Interviewer: The target is an ENTH domain-containing protein from Phytophthora kernoviae, and the binder is a nanobody.

The target sequence is MNRQVLAEATSLHDGPVPVYLMEEIANTSKASARDAEKIADFMLGRLNKSNLNVKLKALQIISFCIREGGPAFTEAIREEEQELSAYLRT

The starting nanobody is QVQLQESGGGLVQAGGSLKLSCTASGLTGDVLLMGWFRQIARKKREFVASILVILGSTNYLDSVKGRFIISRDDAKNTLYLQMNSLKPEDTAVYYCAAYVSPPNSEDARVQPYWGQGTQVTVSS

Backbone model:
Amino acid sequence: MNRQVLAEATSLHDGPVPVYLMEEIANTSKASARDAEKIADFMLGRLNKSNLNVKLKALQIISFCIREGGPAFTEAIREEEQELSAYLRT
Amino acid sequence: QVQLQESGGGLVQAGGSLKLSCTASGLTGDVLLMGWFRQIARKKREFVASILVILGSTNYLDSVKGRFIISRDDAKNTLYLQMNSLKPEDTAVYYCAAYVSPPNSEDARVQPYWGQGTQVTVSS
């Protein structure tokens, strides 16, 4: 899955993350451990952005992929847990 | 409708301890994260501690690390903040917050919910 789709899913736009897009990301992460790792790294990077809307979208996608995306994504997120510490700081 | 209710605040001497509780009701969807914020009079609400519900990961304001412990009881939908070695500068109204993702079938934003706050006063 290319990074432009992931950036659009976590955009500055004040709307919701579409469910179909979260489903597409989750399916990609389930099908390939390499893609799961790349998606996890991208989303953790989005949590470090200054915009709260971007952070919340990234967190929502992380939660969705842990639930729907299989174990490879969950393991990738757990390896980077310390980066989650910054997401609520203003 | 999600509602959060804090309890456990009060007056305590410096060096003492308090345990705050926050009970959530009306949850529809997934709770992504719960946390504690505090507000000293006439200042901005500041982050204190959080827990990412799915993984159990915790995060703390630097000035409370090692003194405060956040935890959650999943079965009771209750968030806790154990506050040890309290200092006068910890005096504030403490607020519970929850960030809730809507159900999977809904194109809706993650919504923050706030409690009413509980006063913690630390005397010197």
């Amino acid at each position: 899955m290319n990074r432009q789709v992931l950036a659009e899913a976590t955009s500055l736009h004040d709307g919701p993350v579409p469910v179909y897009l979260m489903e597409e990301i989750a399916n990609t992460s389930k099908a390939s451990a390499r893609d799961a790792e790349k998606i996890a790294d991208f989303m953790l990077g989005r949590l470090n952005k200054s915009n709260l809307n971007v952070k919340l979208k990234a967190l929502q996608i992380i939660s969705f992929c842990i639930r729907e995306g299989g174990p490879a994504f969950t393991e990738a997120i757990r390896e980077e847990e310390q980066e989650l510490s910054a997401y609520l700081r203003t | 409708q999600v509602q959060l209710q804090e309890s456990g605040g009060g007056l305590v001497q410096a060096g003492g301890s308090l345990k705050l509780s926050c009970t959530a009701s009306g949850l529809t969807g997934d709770v992504l994260l719960m946390g504690w914020f505090r507000q000293i009079a006439r200042k901005k609400r500041e982050f204190v501690a959080s827990i990412l519900v799915i993984l159990g990961s915790t995060n703390y304001l630097d000035s409370v690390k090692g003194r405060f412990i956040i935890s959650r009881d999943d079965a009771k939908n209750t968030l806790y903040l154990q506050m040890n070695s309290l200092k006068p500068e910890d005096t504030a109204v403490y607020y519970c917050a929850a960030y809730v993702s809507p159900p999977n079938s809904e194109d809706a934003r993650v919504q923050p919910y706030w409690g009413q706050g509980t006063q913690v006063t630390v005397s010197s």

How does it sit?

Designer: All structures and outcomes here are computational estimates, with nothing measured. Numbering runs sequentially along each chain, without an antibody scheme. The nanobody's Leu32, Leu33 and Tyr99 cover a largely hydrophobic target patch including Leu56, Leu59, Tyr87 and Leu88. Its CDR2 loop lies against target Ile66 and Leu84, while CDR3 reaches from target Gln60 to Asp14.

Interviewer: What happens with isoleucine in place of the binder's Leu52, threonine in place of Asn104 and tyrosine in place of Asp107?

Designer: That design is predicted to bind more tightly and becomes the current lead. The pose shifts, and CDR2 position 52 moves from target Leu84 to Leu59. In CDR3, Tyr107 packs against target Val19, where aspartate had bonded to the backbone, while Thr104 gives up contacts with target Phe64 and Arg67. A ring may suit valine's nonpolar surface, but the three swaps share the credit.

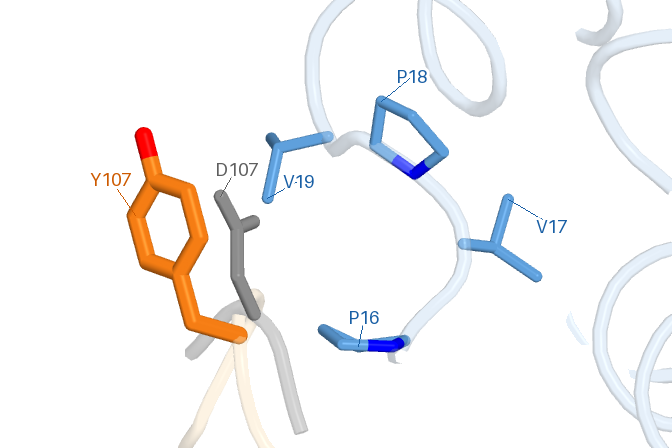
Tyrosine in place of Asp107 near target Pro16, Pro18 and Val19, with the old side chain gray, the new one orange and target residues blue. Throughout, dashed lines are the polar contacts of just the one model drawn; the discussion ignores those that don't recur across predictions.

Interviewer: And histidine in place of Leu32, with tyrosine in place of Leu55?

Designer: Predicted binding is far weaker, with no reliable pose. In the current lead, Leu32 in CDR1 rests on target Leu59 and Gln60, and Leu55 in CDR2 on target Glu81. Rigid, more polar rings may fit these spots poorly.

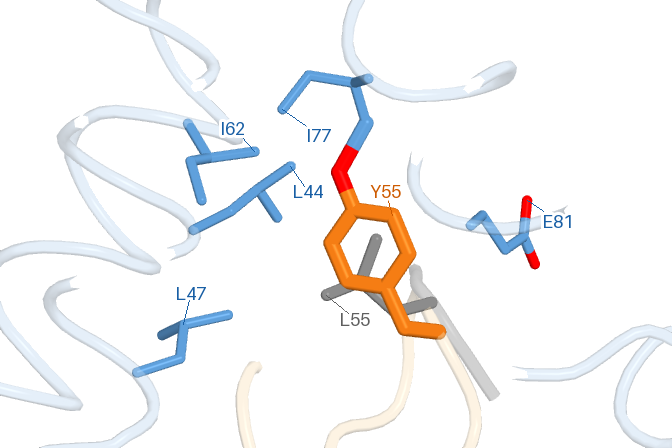
Tyrosine in place of Leu55, among target Leu44, Leu47 and Glu81.

Interviewer: What about asparagine in place of Ser101 and lysine in place of Glu106?

Designer: This pair is predicted to bind more tightly, and both swaps carry forward. Serine hydrogen-bonded to target Gln60, whereas the longer asparagine reaches Ser63 as well. Position 106 leaves target Val19 for Phe64, against which lysine can lay its hydrocarbon stem. Binder Ile52 also picks up target Leu47.

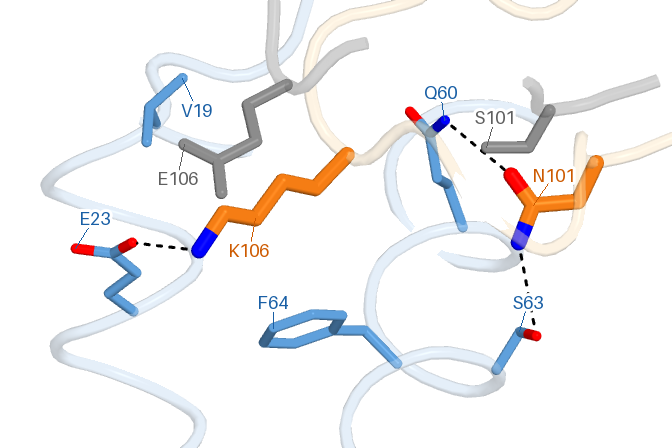
Asparagine in place of Ser101 and lysine in place of Glu106, with target Val19, Gln60, Ser63 and Phe64.

Interviewer: Suppose we put glycine in place of Asp30, histidine in place of Leu32 and isoleucine in place of Leu55.

Designer: The design is expected to bind far more weakly, and its placement is uncertain. Glycine cannot make Asp30's side-chain hydrogen bond to target Ser63. Histidine again replaces the leucine covering target Leu59, and isoleucine reshapes a side chain touching target Leu44 and Glu81.

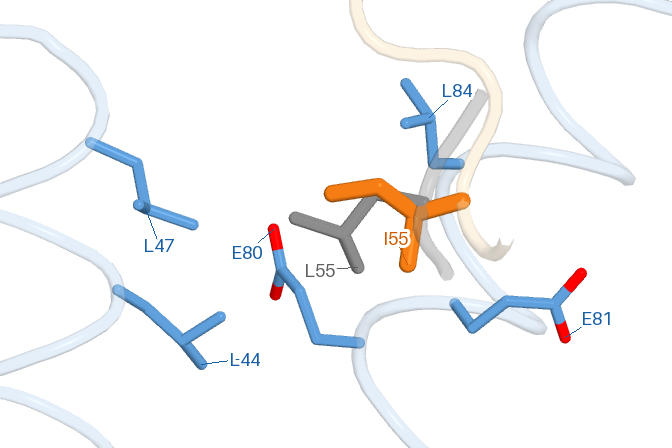
Isoleucine in place of Leu55, laid onto the earlier pose beside target Leu44, Glu81 and Leu84.

Interviewer: In CDR3, how about tyrosine in place of Ala108, isoleucine in place of Arg109 and leucine in place of Val110?

Designer: Much weaker binding is predicted, without a dependable pose. Isoleucine cannot keep Arg109's salt bridge to target Asp14. Ala108 bonds through its backbone to target Gln60, which Val110 also touches, so enlarging both may crowd that residue.

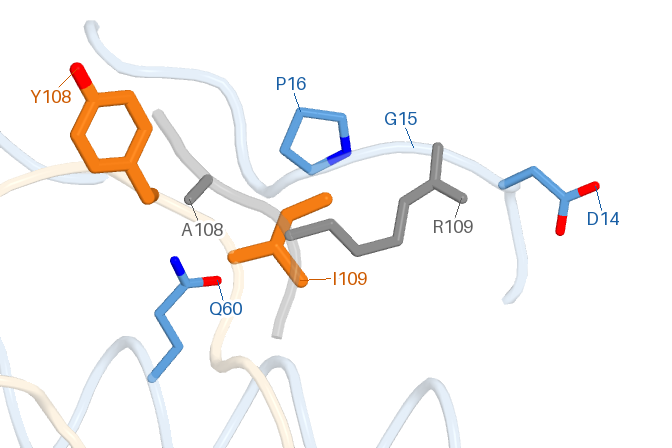
Isoleucine in place of Arg109 and tyrosine in place of Ala108, near target Asp14, Pro16 and Gln60.

Interviewer: Take leucine in place of Ile54, asparagine in place of Ser57 and arginine in place of Tyr107.

Designer: It is modelled to bind far more weakly. Position 54 only grazes the target either way, and Asn57 actually settles closer against target Leu84. Arg107, however, gives up tyrosine's packing on target Val19 and merely brushes Pro16, which is the most visible loss.

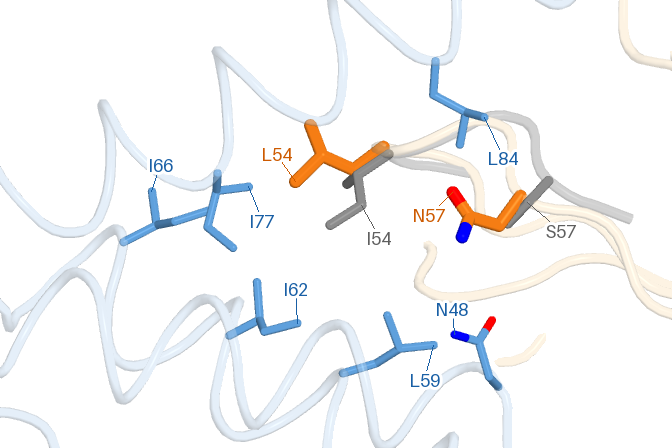
Leucine in place of Ile54 and asparagine in place of Ser57, with target Ile66, Ile77 and Leu84.

Interviewer: What follows from tyrosine in place of Ile52, serine in place of Asn101 and asparagine in place of Val110?

Designer: Binding is predicted to be far weaker, and no clear pose emerges. Ile52 fits against target Leu47 and Leu59, where tyrosine may be too bulky. Serine previously reached target Gln60 but not Ser63, and Asn110 makes a nonpolar contact with Gln60 polar.

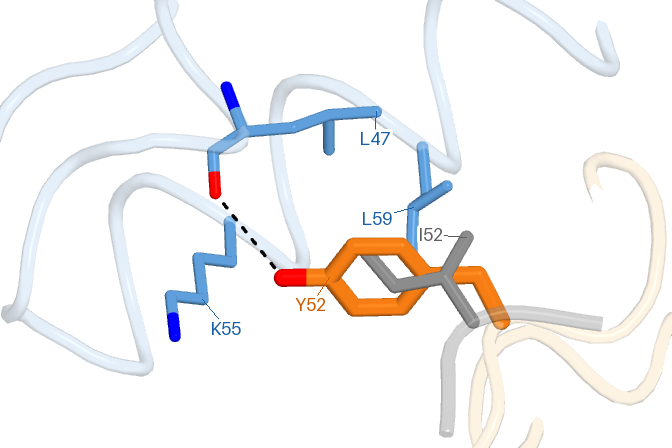
Tyrosine in place of Ile52, beside target Leu47, Lys55 and Leu59.

Interviewer: And glycine in place of Asp30, glutamate in place of Pro103 and lysine in place of Tyr107?

Designer: That combination is computed to bind far more weakly, with no trustworthy placement. It removes the side chain bonded to target Ser63 and the ring on target Val19. Pro103 has no lasting contact, though it may stiffen CDR3.

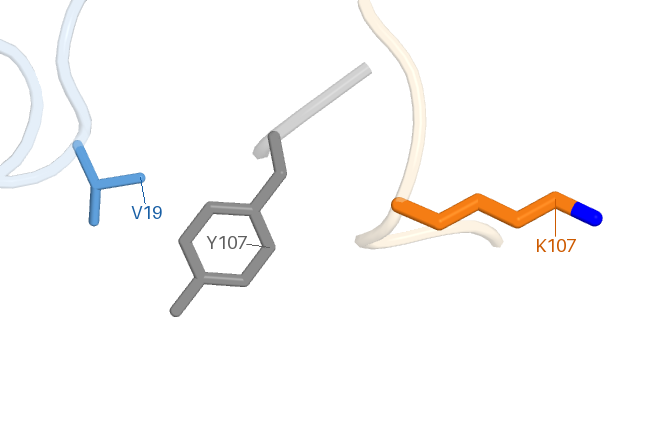
Lysine in place of Tyr107, laid onto the earlier pose near target Val19.

Interviewer: How does aspartate in place of Tyr99 fare, with arginine in place of Pro103?

Designer: The prediction is far weaker binding and an unresolved pose. Tyr99, in CDR3, covers target Leu52 and Leu56. Burying a short, charged side chain against leucines is usually costly, although losing the proline could also matter.

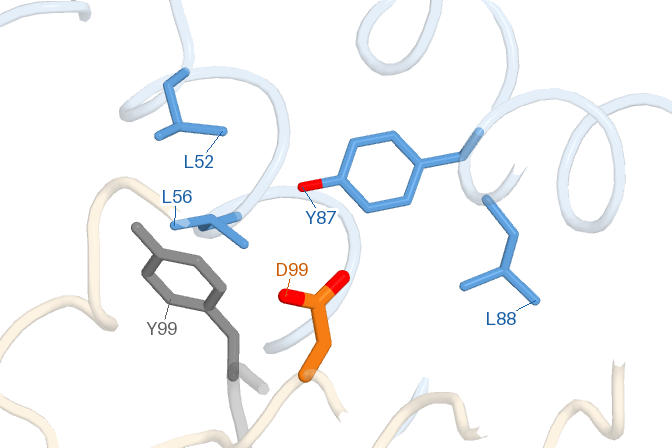
Aspartate in place of Tyr99, with target Leu52, Leu56, Tyr87 and Leu88.

Interviewer: What about serine in place of Asp30, phenylalanine in place of Tyr99 and glycine in place of Lys106?

Designer: This design is predicted to bind more weakly. Phenylalanine still covers both target leucines, but Ser30 only skims target Ser63, and Asn101 loses its bond there too. Gly106 gives up target Phe64. Tyr107 gains target Met22, apparently without making up the difference.

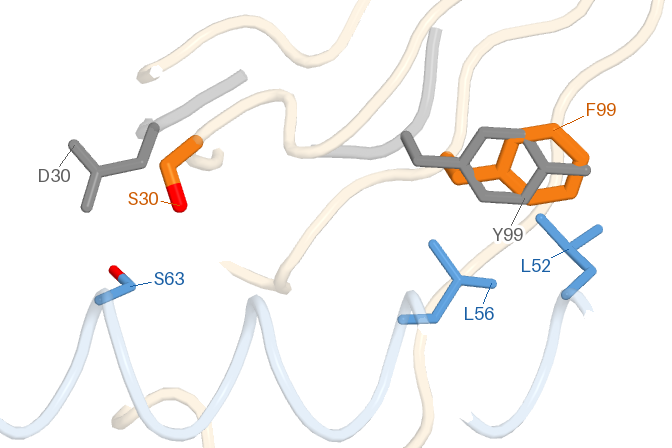
Phenylalanine in place of Tyr99 and serine in place of Asp30, near target Leu52, Leu56 and Ser63.

Interviewer: In CDR2, consider phenylalanine in place of Ile52 and lysine in place of Ile54.

Designer: Expected binding is far weaker, and the nanobody finds no convincing position. Again a ring replaces the isoleucine against target Leu47 and Leu59. Lys54 also brings a charge toward target Leu59, Ile62 and Ile77, mostly nonpolar surroundings despite nearby Glu81.

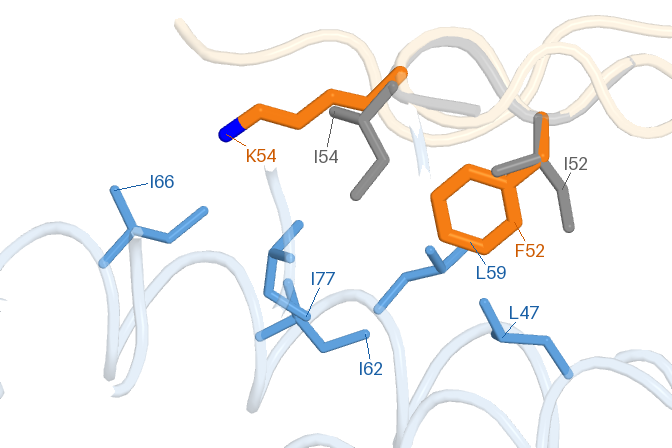
Phenylalanine in place of Ile52 and lysine in place of Ile54, laid onto the earlier pose among target Leu47, Leu59, Ile62 and Ile77.

Interviewer: And phenylalanine in place of Tyr99, with serine in place of Ala108?

Designer: Predicted binding is about the same, so the current lead stays. The ring still lies on target Leu52 and Leu56, suggesting the hydroxyl matters little in this pose. Serine keeps alanine's bond to target Gln60, which comes from the backbone.

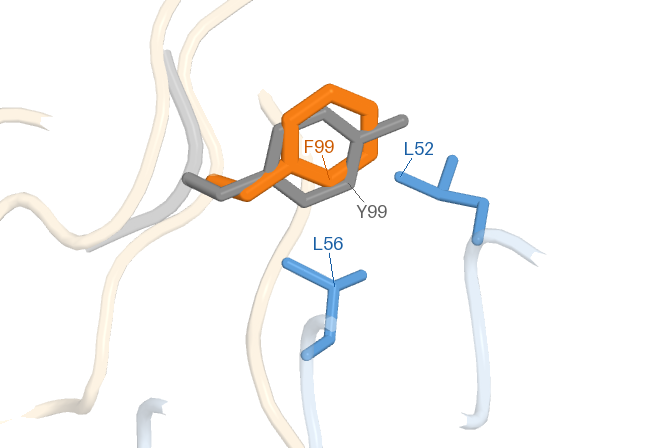
Phenylalanine in place of Tyr99, against target Leu52 and Leu56.

Interviewer: What of lysine in place of Leu32, methionine in place of Ile54 and glutamine in place of Pro103?

Designer: The design is predicted to bind far more weakly, with no settled pose. Lysine puts a charge where leucine covered target Leu59. Ile54 and Pro103 had little or no contact, so the contacts say little about those swaps.

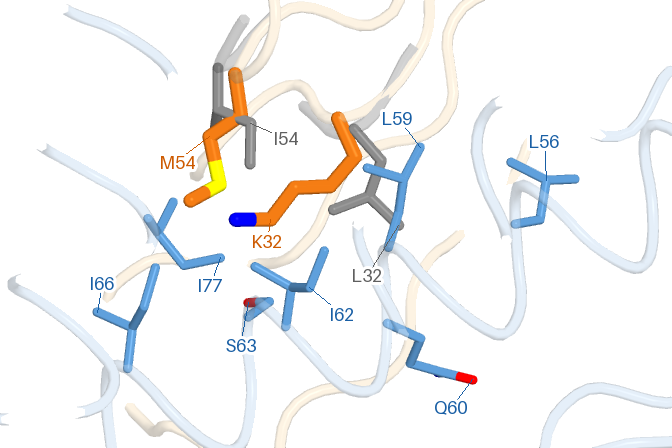
Lysine in place of Leu32 and methionine in place of Ile54, laid onto the earlier pose near target Leu59, Gln60 and Ile62.

Interviewer: Suppose it is serine in place of Ile52, glutamine in place of Tyr99 and aspartate in place of Asn101.

Designer: Far weaker binding is expected, and the pose is again doubtful. Two side chains that covered target leucines become polar. Aspartate also lacks asparagine's ability to donate hydrogen bonds, which may matter beside target Gln60 and Ser63.

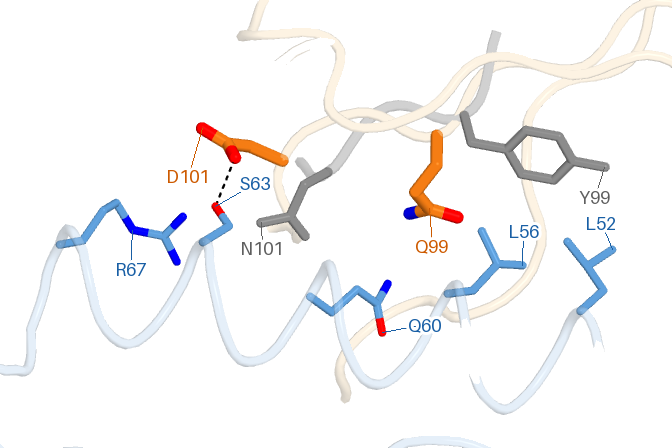
Aspartate in place of Asn101 and glutamine in place of Tyr99, with target Leu52, Leu56, Gln60 and Ser63.

Interviewer: How about asparagine in place of Asp30, aspartate in place of Ser105 and isoleucine in place of Gln111?

Designer: This one is predicted to bind far more tightly and becomes the current lead. The pose shifts, and position 30 leaves target Ser63 to pack on Tyr87 and Leu88, hydrogen-bonding to Thr90 and the Tyr87 backbone. A neutral amide plausibly suits that partly nonpolar site better than a charge. Binder Val31 also bonds to Tyr87, and Ile54 gains target Glu83 and Leu84, while Ile52 loses Leu59 and Tyr99 loses Leu52. Previously out of contact, position 105 now bonds through its backbone to target Arg67; position 111 stays clear. No swap can be credited alone.

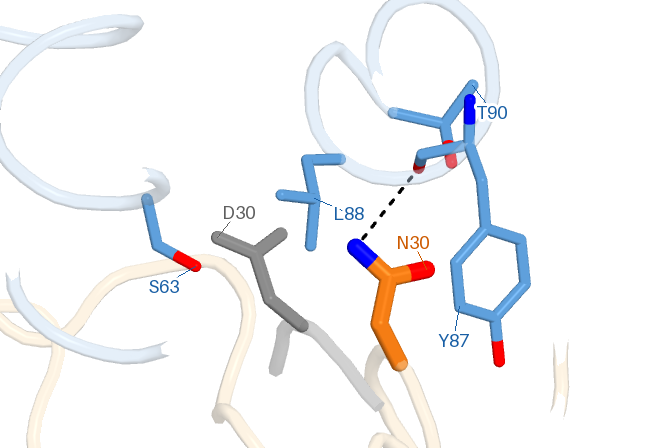
Asparagine in place of Asp30, with target Ser63, Tyr87, Leu88 and Thr90.

Interviewer: From there, what about phenylalanine in place of Tyr99 and threonine in place of Pro103?

Designer: Computed binding is far weaker. Phe99 touches target Leu52 as well as Leu56, and Thr103 brushes target Arg67, but the nanobody slides back toward its earlier pose. Asn30 returns to target Ser63, and CDR1's hold on Tyr87 and Leu88 is lost. Phenylalanine was tolerated before, which casts suspicion on losing the proline, though the hydroxyl could matter in the newer pose.

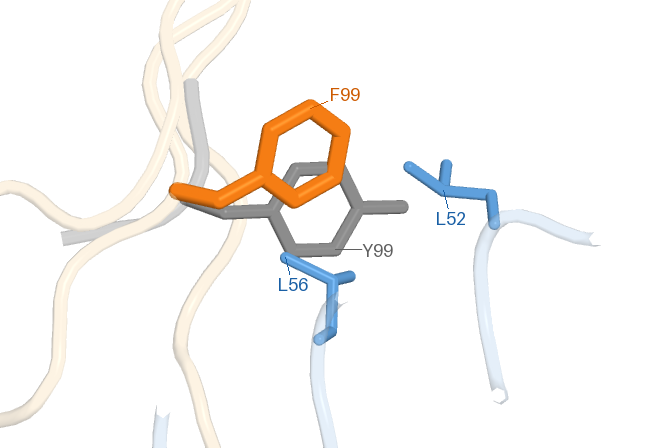
Phenylalanine in place of Tyr99, near target Leu52 and Leu56.

Interviewer: And arginine in place of Leu32, glycine in place of Val53 and serine in place of Asp105?

Designer: It is predicted to bind far more weakly, with no credible pose. Arginine brings a charge to the contact with target Leu59. Val53 has no stable contact and Asp105 uses its backbone to bond to target Arg67, so those swaps might act through loop shape.

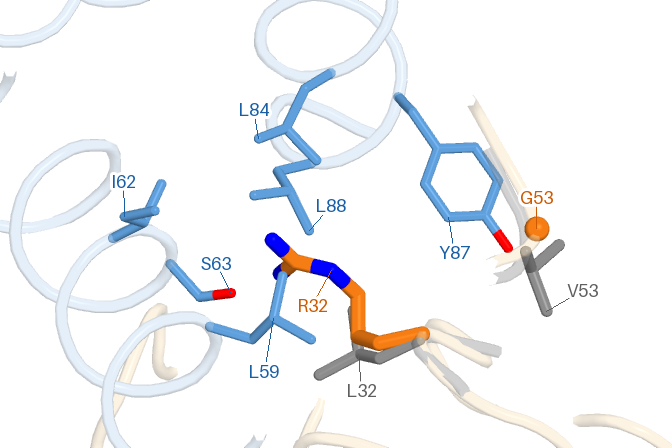
Arginine in place of Leu32 and glycine in place of Val53, laid onto the earlier pose near target Leu59, Leu84 and Tyr87.

Interviewer: What happens with isoleucine in place of Leu33, aspartate in place of Ala108 and lysine in place of Arg109?

Designer: Predicted binding is essentially unchanged, so these swaps are not kept. Ile33 adds target Lys55 and Leu59 to its contacts with Leu52 and Leu56. Where alanine packed on target Ser63 and Phe64, Asp108 hydrogen-bonds to both and forms a salt bridge with Arg67. Position 109 still only grazes target Gln60. Meanwhile, binder Asp105 loses Arg67 and Asn59 loses Lys55, perhaps offsetting the gains.

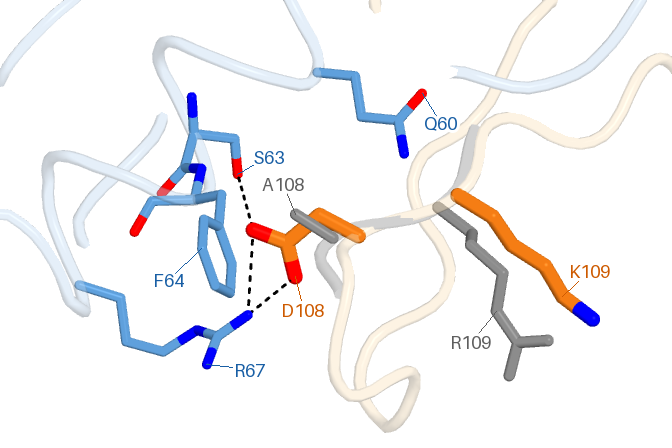
Aspartate in place of Ala108 and lysine in place of Arg109, with target Gln60, Ser63, Phe64 and Arg67.

Interviewer: Which design comes out best overall?

Designer: The current lead, with Asn30, Ile52, Asn101, Thr104, Asp105, Lys106, Tyr107 and Ile111. It has a confidently modelled interface and is predicted to bind far more tightly than the starting nanobody.

Its sequence is QVQLQESGGGLVQAGGSLKLSCTASGLTGNVLLMGWFRQIARKKREFVASIIVILGSTNYLDSVKGRFIISRDDAKNTLYLQMNSLKPEDTAVYYCAAYVNPPTDKYARVIPYWGQGTQVTVSS

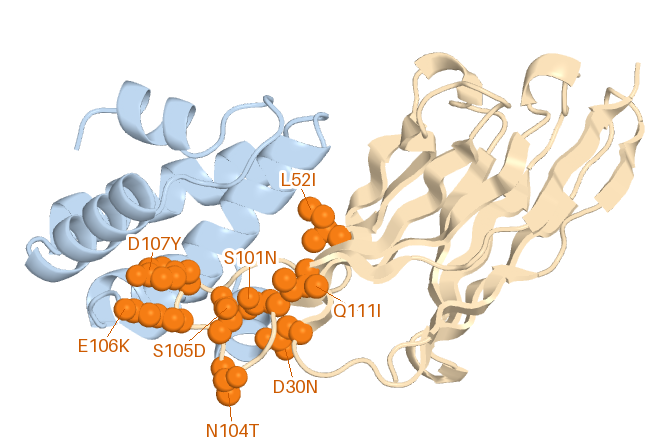
The whole final complex, with the target pale blue, the binder pale orange and side chains that differ from the start as orange spheres.

Interviewer: So what does this target want from a binder?

Designer: The predictions favor hydrophobic cover for the target's Leu47, Leu52, Leu56 and Leu59, supplied by aliphatic side chains at binder positions 32, 33 and 52, framework Phe37 and a ring at 99. Around that, they favor asparagine at 30 and isoleucine at 54 against target Tyr87, and asparagine at 101 bonded to target Ser63. Tyrosine at 107 ends up spanning target Val19, Met22, Glu23 and Phe64.

They disfavor charged or polar replacements at binder position 32, rings at 52, nonaromatic polar residues at 99, positive charges at 107 and replacing Pro103. Those warnings are inferences, since every swap came with others. Extra contacts alone do not ensure tighter predicted binding, so the modelling favors keeping the pose that holds CDR1 against target Tyr87 and Leu88.